Designing a minibinder against GldH

The surface covered by the binder on gliding motility lipoprotein GldH, from Prevotellaceae, consisted mostly of loops, with a few strand residues alongside. The starting design was an 84-residue helical minibinder. All structures and binding effects described here came from computation, and none was measured.

Target (possibly one domain of the protein): MTAVRRTIYILLAVMSLTMALTACDKAVVHDEFKPTPIEGWEKNDTMVYAVKRLARGGVYRQEVGLRITREFPFTGVSLLVERIVEPGHKVFADTLNCRLYDDEGNVKGRGVSLFQYNFILSDVEMQKGDSLNVRIRHLMKREILPGISDIGFRLEAR

Starting design: NKTEEEIKKVIDKMKKLQSGDGKFALKYHFKLFKEEGGSPEEFLKKIKKYATPDEGKEEAFEKLLEELLKLLKKYKKEQEKKNQ

The site took in target residues R70 to S78, several between Y101 and V107, and M140 to R142, with N97, F115 and P146. Each mutant was made from the incumbent, the best design so far, and compared with it. Substitutions always refer to the binder.

1. D21N with A25W was inferior by the score. These loop substitutions removed a charge and added a bulky ring. Neither the start nor the mutant settled into a reliable pose, so no contacts could explain the difference.

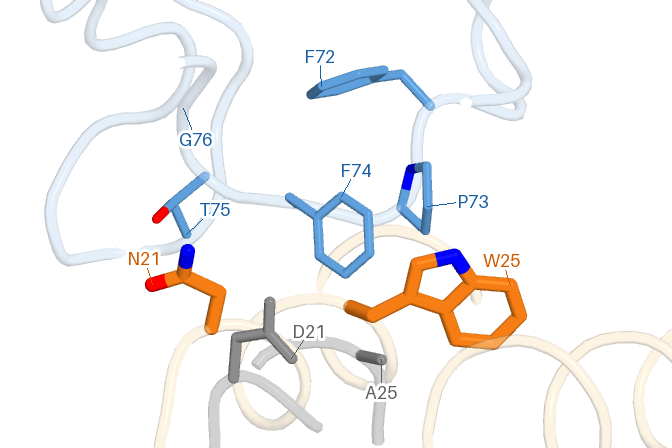
D21N and A25W near target F72 to G76, with old side chains gray, new ones orange and target residues blue. The close-ups each come from a single predicted structure, whose polar contacts are dashed; a bond that most other predictions lack is treated as absent in the text.

2. A25N made the modelled interaction much stronger and became the incumbent. The binder now had a defined pose, in which N25 formed a backbone-to-backbone hydrogen bond with target P73 and packed against target F74, T75 and Y101. Alanine has the same backbone groups, so asparagine probably helped by filling space or favoring a suitable loop shape.

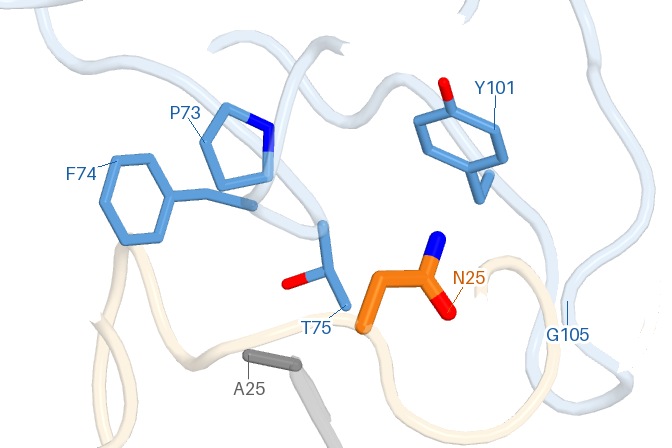
A25N with target P73, F74, T75 and Y101.

3. K23L with Y28L sent computed binding sharply down. In the loop, L23 kept the backbone bond to target T75. In helix 2, Y28 had hydrogen-bonded to the backbone of target R70 and packed against R70, Y101, G105 and V107, whereas leucine reached only Y101. Binder K15 and H29 also lost contacts. The shorter, nonpolar side chain at 28 was the likelier culprit, though it was not tested alone.

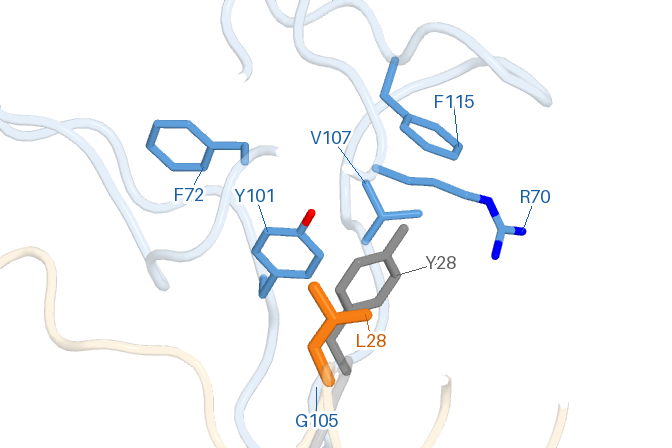
Y28L with target R70, Y101, G105 and V107.

4. K49R with Y50Q, both in helix 3, was predicted to be severely damaging. K49 had only grazed target R142, but Y50 had lain against target P73, F74, R142 and P146. The mutant had no dependable pose. Aromatic rings pack well on proline and phenylalanine, which suggested that losing the tyrosine mattered more.

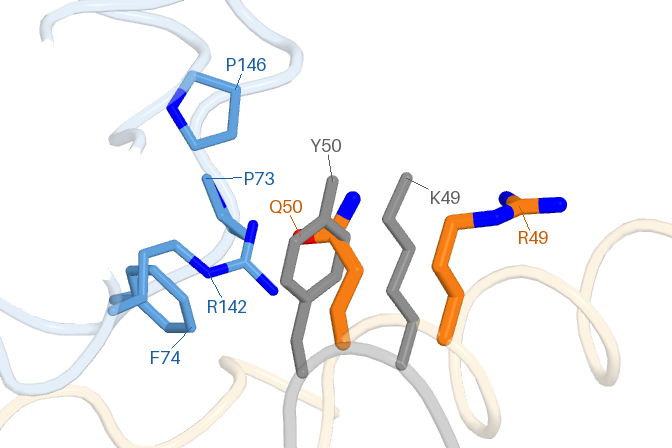
K49R and Y50Q with target P73, F74, R142 and P146.

5. With F24Y and E35M, the modelled interaction got weaker. Loop residue 24 packed on target P73 with either ring. Neutral methionine, however, could not keep the salt bridge from E35 in helix 2 to target R70. Binder Y28 also stopped packing on R70, and H29 on target E71. The acid may have held the arginine in place, although the new hydroxyl at 24 could have contributed to the loss.

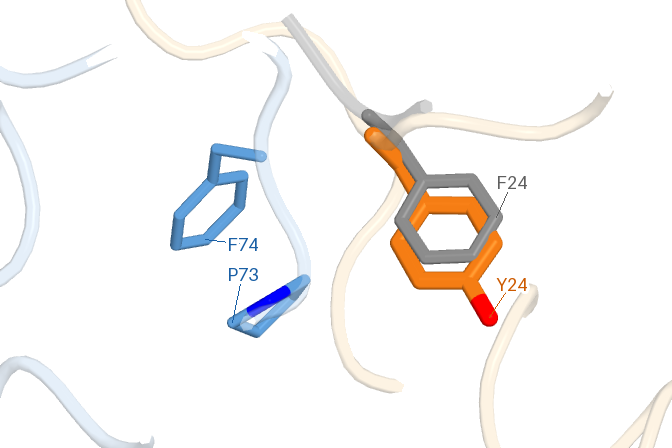
F24Y with target P73 and F74.

6. F24I with E35G was far inferior by the score. Isoleucine merely brushed target P73, where phenylalanine had packed, and glycine gave up the salt bridge to target R70. Binder Y28 lost both its hydrogen bond and its packing with R70. Poorer coverage of the proline and glycine's tendency to loosen helices could both have played a part.

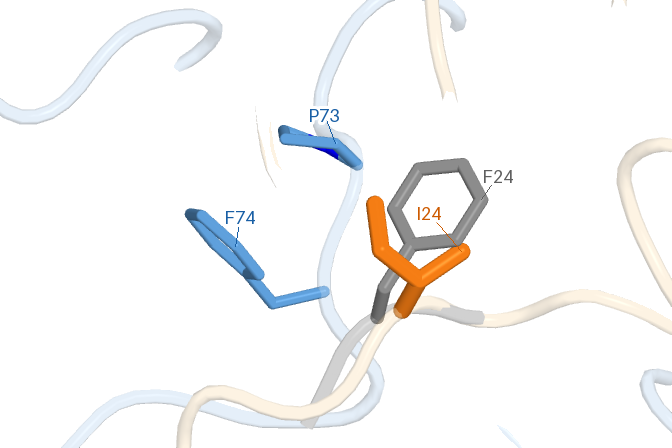
F24I with target P73 and F74.

7. K27E lowered computed binding. In helix 2, lysine had packed on target E104 and formed a salt bridge with it. Glutamate kept the packing and found a hydrogen bond to the backbone of target G105, but it put a negative charge beside acidic D103 and E104. Repulsion in place of attraction plausibly outweighed the new bond.

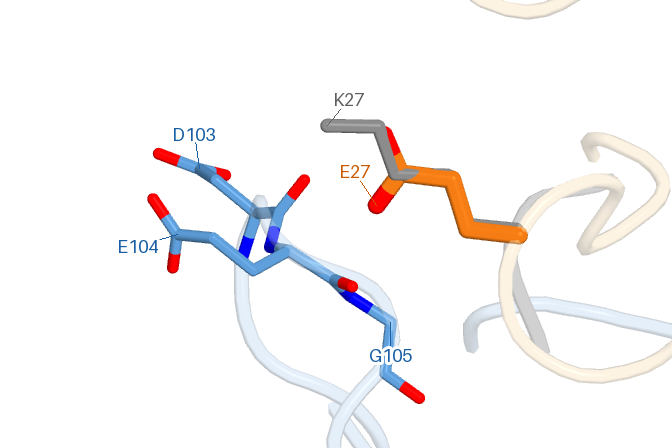
K27E with target D103, E104 and G105.

8. E36D with L69M was predicted to be advantageous, and both were carried forward. E36, in helix 2, had sat near the like charge of target E71, while the shorter aspartate formed a salt bridge with target R70. Residue 69, in helix 4, had no lasting target contact before or after. The new charge pair was the more evident explanation, though an indirect effect of methionine remained possible.

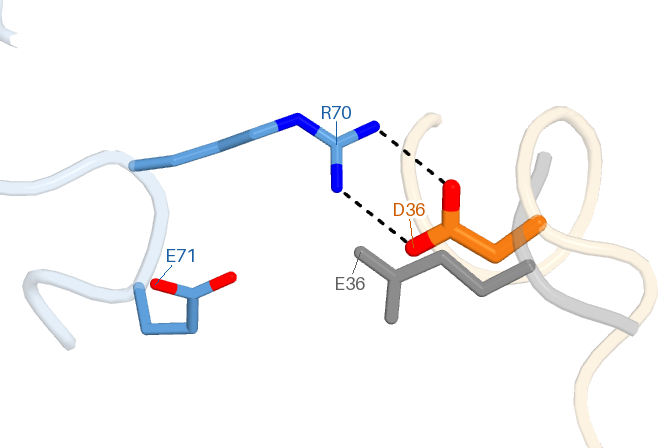
E36D with target R70 and E71.

9. Y28F with L32D left the modelled interaction much weaker. F28 retained the packing of tyrosine but lacked its hydrogen bond to the backbone of target R70. One helical turn away, D32 traded leucine's packing on R70 for a salt bridge. Binder N25 also came off target F74, and H29 off E71. With E35 and D36 already close by, another acid may have crowded the region with negative charge.

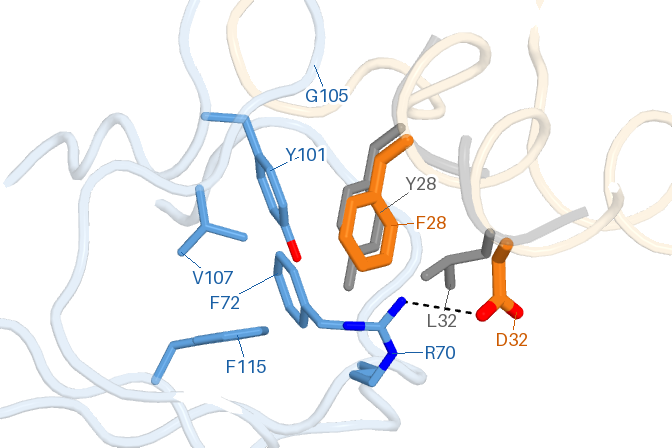
Y28F and L32D with target R70, Y101, G105 and V107.

10. Y28F alone was inferior by the score. The ring still packed on target R70, Y101 and V107, but the bond to the R70 backbone and the contact with G105 were gone, as was binder N25's packing on F74. This isolated the value of the tyrosine hydroxyl. The smaller loss than in mutant 9 implied that L32D had carried its own cost.

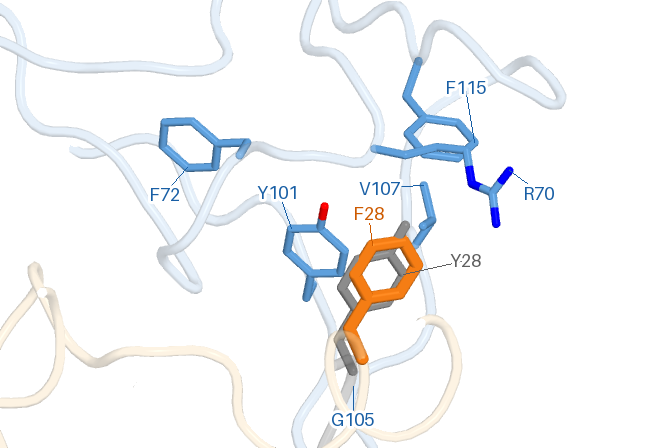
Y28F with target R70, Y101, G105 and V107.

11. For K23E with F24L, computed binding fell steeply. Both loop residues kept their contacts, 23 with the backbone of target T75 and 24 with P73. Elsewhere, binder K27 lost its salt bridge to target E104, and H29 exchanged its contacts with E71 and F72 for a bond to the P73 backbone. The contacts at the substituted positions did not explain so large a drop.

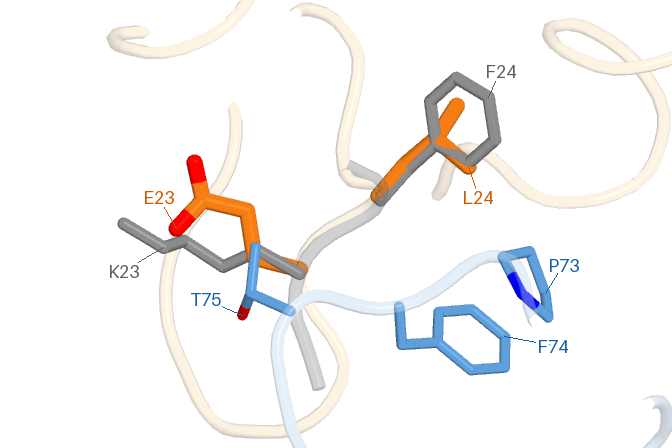
K23E and F24L with target P73, F74 and T75.

12. K15M with G22D raised computed binding and gave a new incumbent. In helix 1, methionine gave up lysine's hydrogen bond to the backbone of target D103 and only skimmed T75. In the loop, G22 had hardly met the target, whereas D22 packed on target F74 and K141. Its neighbor D21 gained a backbone bond with target G76 and packing on M140, although binder K27 lost its salt bridge. A better-seated loop probably accounted for the gain, but the substitutions were not separated.

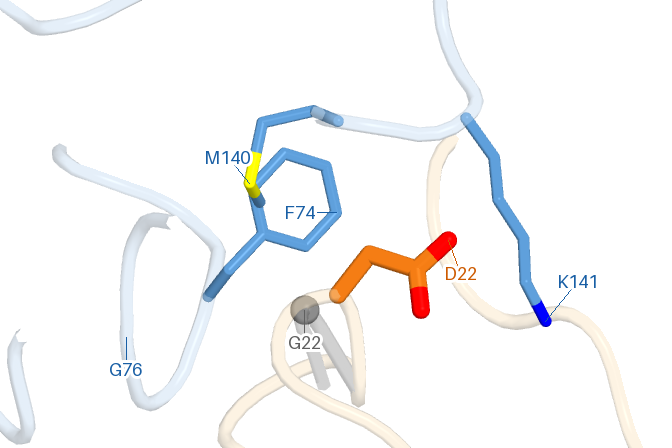
G22D with target F74, G76, M140 and K141.

13. D22P with F24P was predicted to be highly damaging. P22 packed on target G76 and M140 instead of F74 and K141, and residue 24 moved from target P73 to F74. Binder D21 lost its newly gained contacts, and N25 its packing on F74. Proline restricts backbone angles and has no amide hydrogen, so the pair likely distorted a loop that bound largely through its main chain.

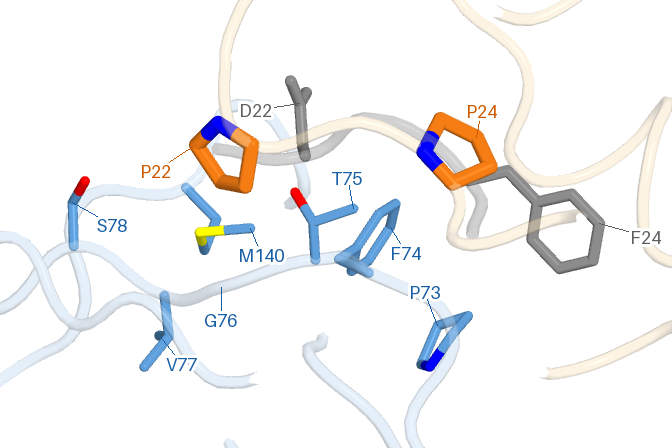
D22P and F24P with target P73 to S78 and M140.

14. F24Y with K27L weakened the modelled interaction. Y24 again packed on target P73. Leucine packed on target E104 and G105 but could not supply the hydrogen bond that K27 now made to the D103 backbone, and binder N25 lost its packing on F74. As with K27E, the result fitted a preference for a positive hydrogen-bond donor here, though F24Y clouded the comparison.

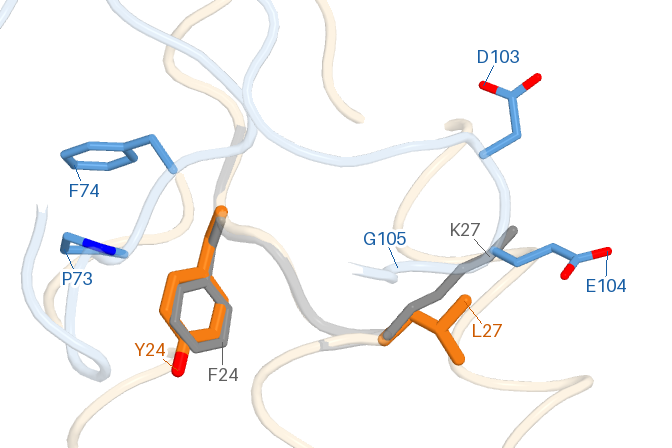
F24Y and K27L with target P73, F74, D103, E104 and G105.

15. F24Y with Y28Q brought computed binding down. Y24 stayed on target P73. Glutamine preserved the bond to the backbone of target R70 and the packing on Y101, but no longer reached G105 or V107. A new salt bridge from binder D22 to target K141 came with lost contacts at binder D21, D22 and K31. Together with Y28F, this suggested that position 28 needed both a ring and a donor, although F24Y was never tested alone.

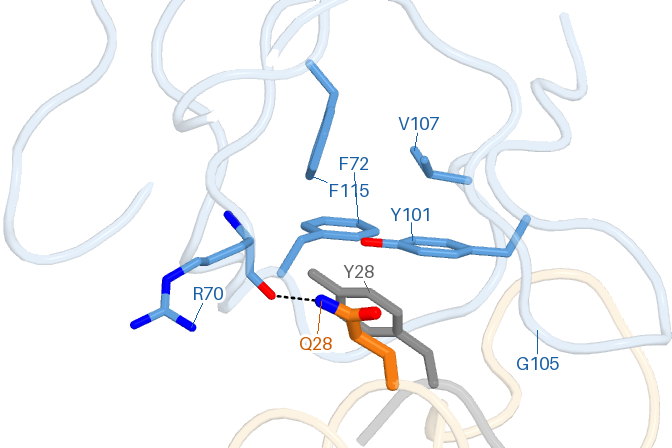
Y28Q with target R70, Y101, G105 and V107.

The best design was mutant 12, carrying K15M, G22D, A25N, E36D and L69M. It was far superior to the start by the score, and its interface was predicted with confidence.

Final design: NKTEEEIKKVIDKMMKLQSGDDKFNLKYHFKLFKEDGGSPEEFLKKIKKYATPDEGKEEAFEKLLEELMKLLKKYKKEQEKKNQ

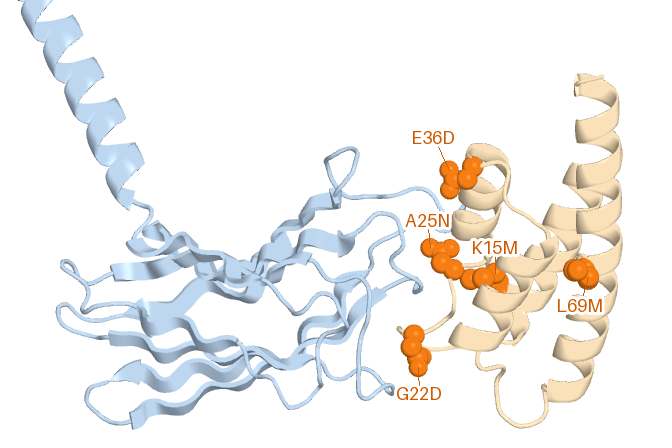
The final complex, with the target pale blue, the binder pale orange and side chains that differ from the start as orange spheres.

The predictions favored a binder loop, residues 21 to 25, that paired its backbone with target P73, T75 and G76. Asparagine at 25 gave the clearest gain, with aspartate at 22 against target F74 and K141 a probable further help. Aromatic rings at binder 24 and 50 covered target P73.

In helix 2, the models favored tyrosine at 28, for both its packing and its hydroxyl, and lysine at 27 facing target D103 and E104. Target R70 was best served by leucine at binder 32 and acids at 35 and 36, even though D36 remained near target E71, which paired with binder K46. The changes to avoid, on these predictions, were an acid at 27 or 32, prolines in the loop, and the loss of the rings at 24, 28 or 50, bearing in mind that most were tested only in pairs.